Scientist: Which surface of the target, a bacterial dihydrofolate reductase, does this minibinder cover?

Target: MEHDIRIIVCIARNNAIGKDNGLLYHLRDDLKRFKALTTGHTVLMGRRTFESLPKGALPDRRNIVLTKQNIQWPRTETYASLQEALEHCGPDEEIFIIGGSSVYREALPLARILYLTEVDDIPESADTFFPSIDMSQWKETEREHRHSDEQNEKSFSFVVLERKDSE

Starting binder: MSEARRRAMELHRRIWEVGERDGDSKEGLERMLKLAIELRKAAEEYLREAEGEDREEAKRYLAFAKAAKRIALDGGEERPAYQ

Colleague: The binder's helices lie over the target's stretch from R48 to K55 and the loop around D20 and N21. Its tail reaches a hydrophobic patch formed by the target's L23, L31 and F34. All structures and outcomes here are computed, not measured.

Scientist: The first trial is K59Y, in the binder's third helix, where lysine forms a salt bridge with the target's D20. Would that mutation mature affinity?

Colleague: No, it erodes predicted affinity relative to the starting design, our reference. Tyrosine still lies against D20 but has no charge to pair with it, which probably explains the loss.

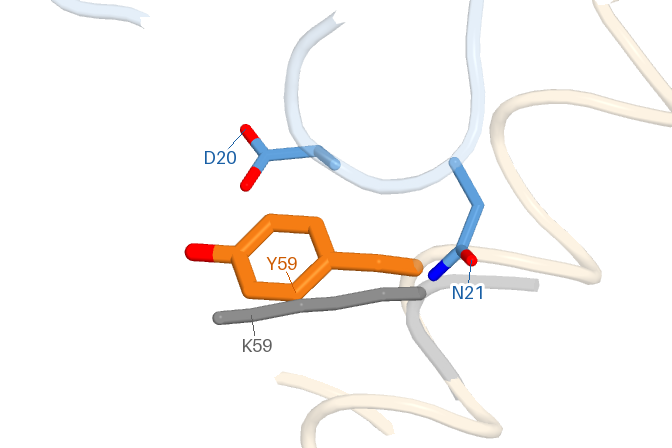
K59Y near the target's D20 and N21, with the old side chain gray, the new one orange and target residues blue. These views use one predicted model apiece and draw its polar contacts as dashes; the text counts only contacts that most of the models share.

Scientist: A67, in the same helix, only grazes the target's S52 and P54. Should I expect A67G to boost binding?

Colleague: No, expect no change in the prediction. Glycine makes no lasting target contact, so the methyl group apparently contributes little.

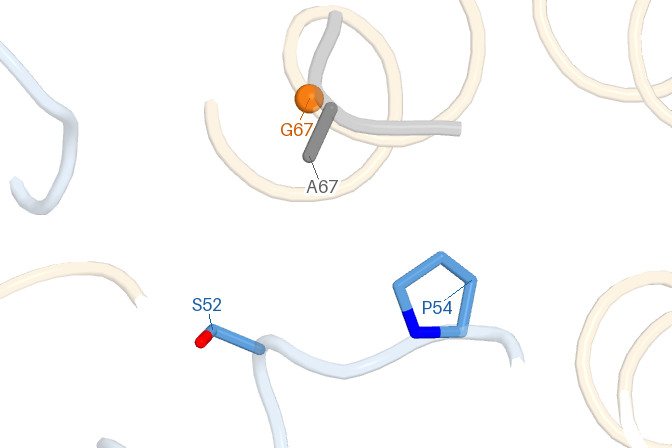
A67G beside the target's S52 and P54.

Scientist: The binder's E20, in the first helix, rests on the target's P74. What happens to binding with E20V?

Colleague: Nothing really; the prediction is roughly unchanged. Valine leans on the target's K55 instead, perhaps trading one modest contact for another.

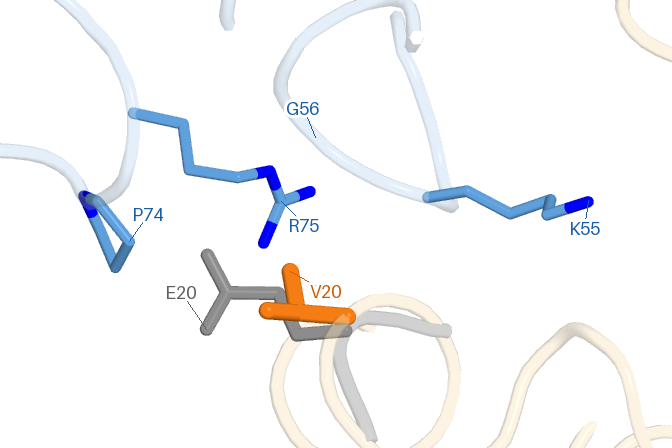
E20V with the target's K55, G56 and P74.

Scientist: In the tail, E78 lies against the target's K55 and L58. Would E78D count as affinity-maturing?

Colleague: No, predicted affinity stays flat. Aspartate loses K55 but keeps L58 and the negative charge, which may be enough on this basic stretch.

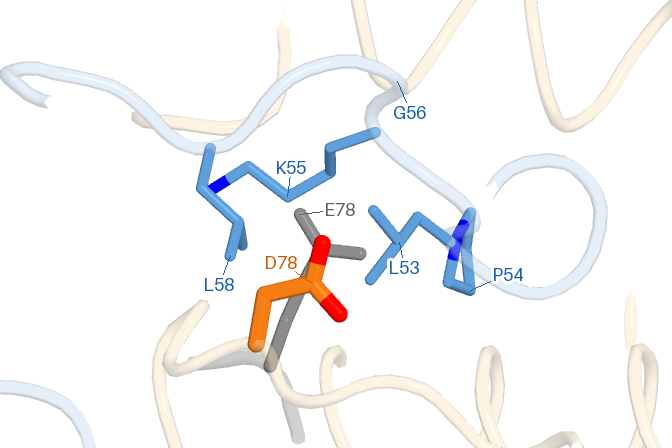
E78D near the target's K55 and L58.

Scientist: E56, in the third helix, just brushes the target's N21. Should I expect a boost from E56K?

Colleague: No, predicted binding holds level. Lysine brushes N21 just as lightly, so the position seems too peripheral for charge reversal to matter.

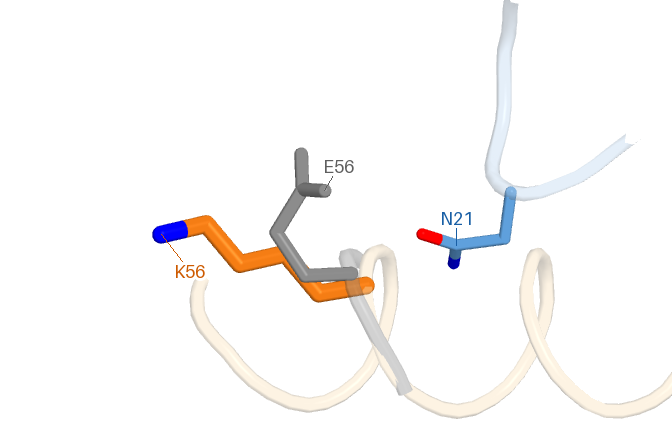
E56K beside the target's N21.

Scientist: W16, in the first helix, packs against the target's F50, E51 and W73. What happens if we go with W16R?

Colleague: Predicted binding improves, and this becomes the reference. Arginine settles on the target's P54, and the binder's M32 gains contact with the target's K55, though some contacts elsewhere vanish. A long, flexible, polar side chain may suit this spot better than a rigid ring.

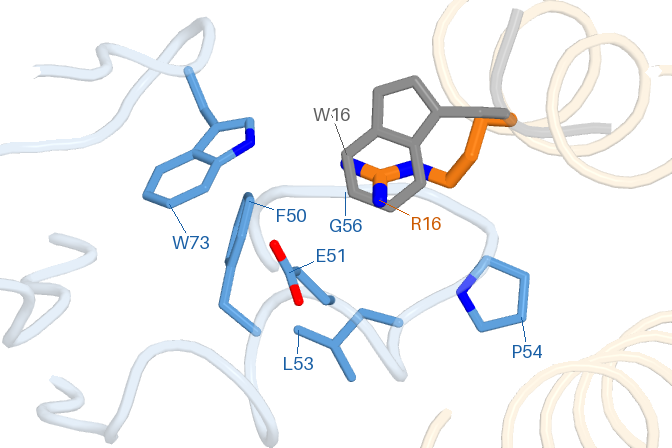
W16R among the target's F50, E51, P54 and W73.

Scientist: In this reference, the tail's Y82 touches the target's I17 and Y104. Would Y82R mature affinity?

Colleague: No, modelled affinity stays flat. Arginine keeps I17 and loses Y104, so the ring seems dispensable in this arrangement of the tail.

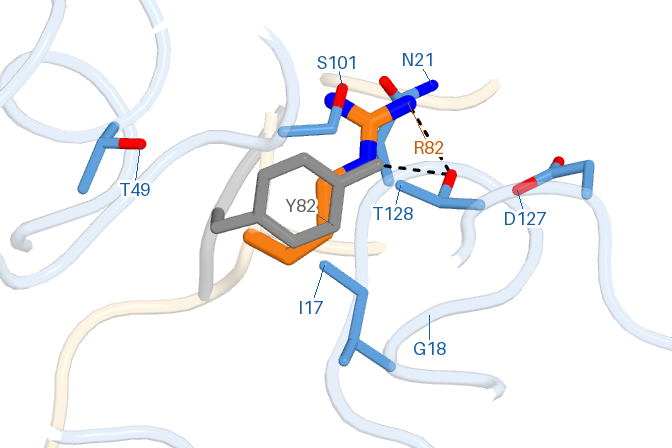
Y82R near the target's I17, N21 and D127.

Scientist: The binder's E20 now sits on the target's G56. Should I expect E20M to boost binding?

Colleague: No, expect much the same predicted binding. Methionine covers both G56 and P74, while contacts elsewhere come and go. Together with valine, it suggests a tolerant position.

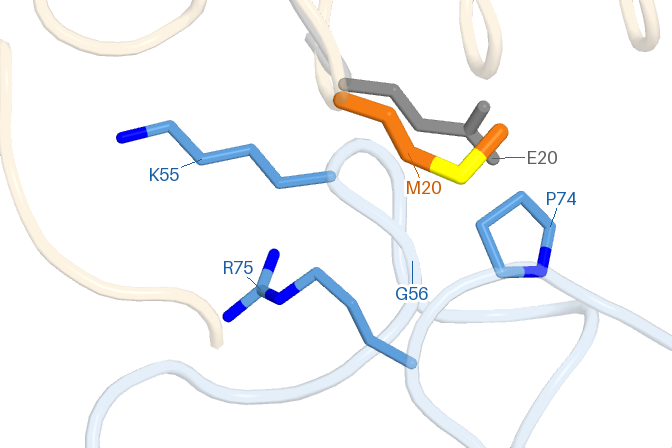
E20M with the target's G56 and P74.

Scientist: The binder's R16 rests on the target's P54. What happens with R16T?

Colleague: Binding is predicted to weaken. Threonine only skims the target's L53, P54 and G56, and the binder's M32 loses the target's K55. It is probably too short to fill the gap.

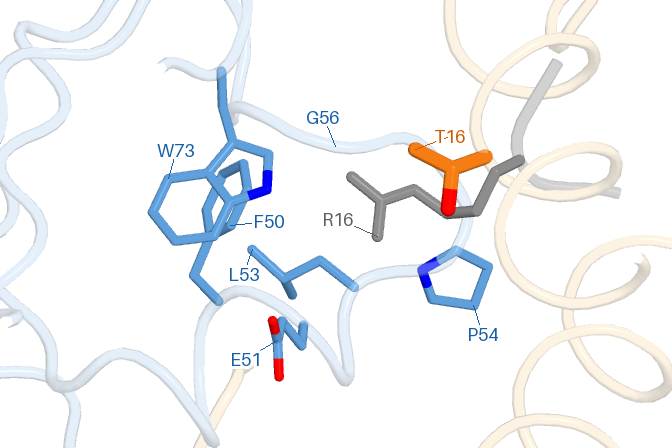
R16T near the target's L53, P54 and G56.

Scientist: Would replacing that same arginine on P54 with valine, R16V, mature affinity?

Colleague: No, it erodes computed affinity. Valine hardly reaches P54, and the M32 contact goes again. Both short, branched residues fall behind, polar or not, which points to arginine's reach and perhaps its charge.

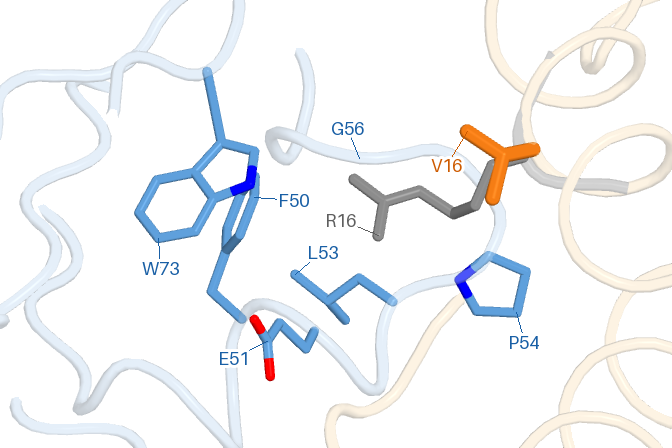
R16V near the target's F50 and P54.

Scientist: The tail's R79 lies on the target's L23, L31 and F34 and forms a salt bridge with its D30. Should I expect R79Q to boost binding?

Colleague: Yes, a boost is predicted, and the reference now carries W16R/R79Q. Glutamine only grazes L23 and L31, and the salt bridge is gone, so its own contacts don't explain the gain. Elsewhere, the binder's R16 leaves P54 and hydrogen-bonds to the backbone of the target's F50, while the binder's H12 bonds to that of E51. Removing a bulky charge from a largely hydrophobic patch may let the binder seat better.

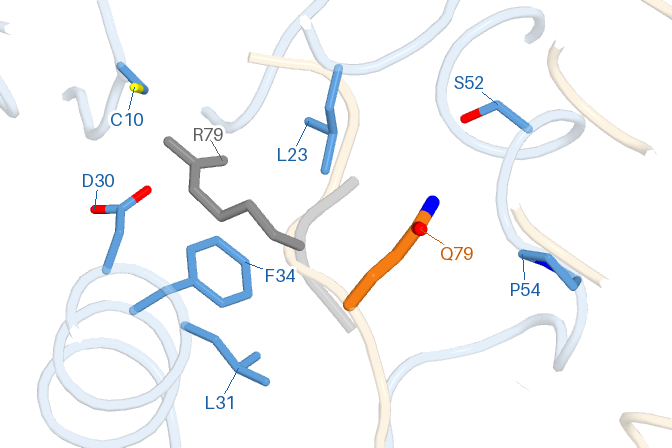
R79Q with the target's L23, D30, L31 and F34.

Scientist: The binder's E78 now touches the target's K35 and forms a salt bridge with its R61. What happens with E78V?

Colleague: Predicted binding gets weaker. Valine packs against the target's K55 and L58 but cannot pair with R61, and the binder's R16 loses its bond to F50. Since aspartate is tolerated in the earlier design, the charge probably matters more than the length.

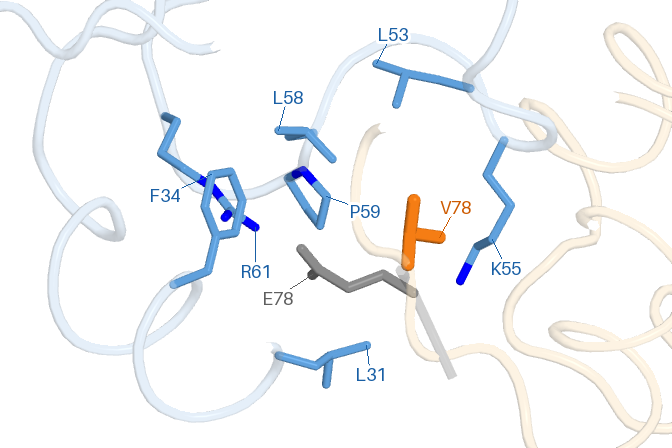
E78V near the target's K55, L58 and R61.

Scientist: F64, in the third helix, sits on the target's S52 and P54. Would F64Y be affinity-maturing?

Colleague: No, it erodes predicted affinity. The ring keeps both partners, but the binder's R16 exchanges its hydrogen bonds to the target's F50 and L53 backbone for a bond to E51. The added hydroxyl may disturb how arginine sits.

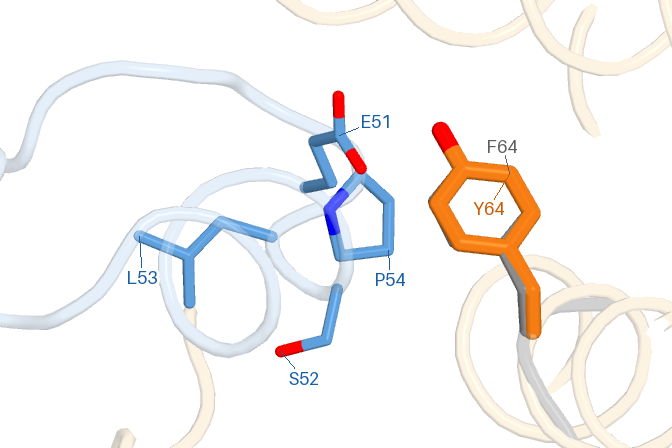
F64Y against the target's S52 and P54.

Scientist: With Q79 in place, the binder's Y82 only brushes the target's G22, L23, I98 and Y104. Should I expect Y82R to boost binding in this setting?

Colleague: No, expect a decline in predicted binding. Arginine makes only glancing contacts, including the target's L23, T49 and I98, and the binder's E77 loses the target's L31. The same mutation is neutral alongside R79, so its effect seems to depend on how the tail lies.

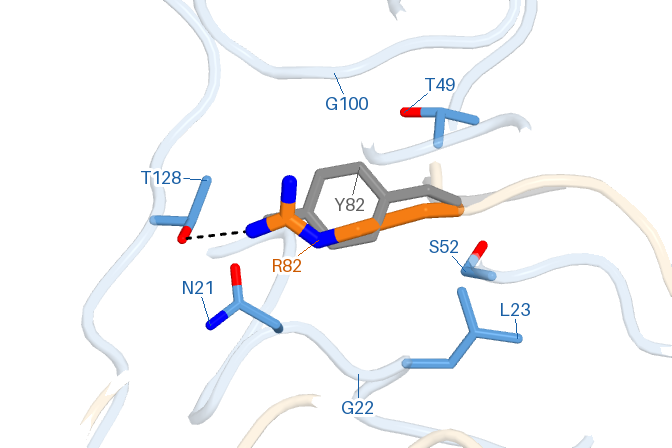
Y82R near the target's L23, T49 and S52.

Scientist: The binder's A67 now grazes just the target's P54. What happens with A67N?

Colleague: Nothing really; modelled binding is about the same. Asparagine lightly touches the target's H26, S52 and P54. As with glycine, the position seems to contribute little.

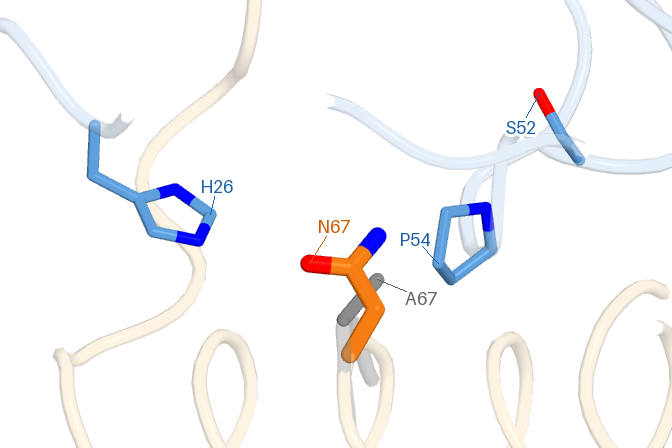
A67N beside the target's H26, S52 and P54.

Scientist: Which design comes out best overall?

Colleague: The one carrying W16R/R79Q. It is predicted to bind far better than the start, with a confidently modelled interface.

Final binder: MSEARRRAMELHRRIREVGERDGDSKEGLERMLKLAIELRKAAEEYLREAEGEDREEAKRYLAFAKAAKRIALDGGEEQPAYQ

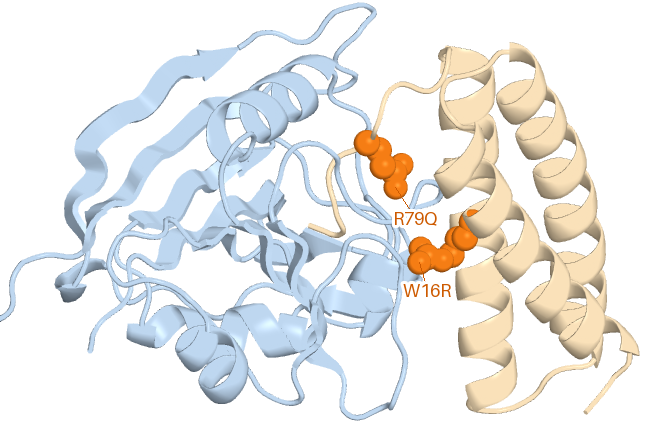
The final complex, with the target pale blue, the binder pale orange and the W16R/R79Q side chains as orange spheres.

Scientist: So what does this target want from a binder?

Colleague: The predictions favor hydrogen-bond donors for the backbone of the target's F50, E51 and L53, supplied by the binder's H12 and R16. Position 16 does best with arginine, ahead of tryptophan or short, branched residues. The target's P54 takes hydrophobic cover from the binder's F64, A68 and I71, and phenylalanine is preferred to tyrosine at 64. The target's K55 is held by the binder's D24 and the backbone of G23 and G76, though no trial changes those.

In the tail, the predictions favor an acid at 78 facing the target's R61, and glutamine over arginine at 79, with P80 covering the target's L31 and F34. Once Q79 is present, they favor keeping tyrosine at 82 over arginine. They also disfavor tyrosine in place of the binder's K59 beside the target's D20, and valine at 78. Binder positions 20, 56 and 67 tolerate the mutations tried, with no predicted gain.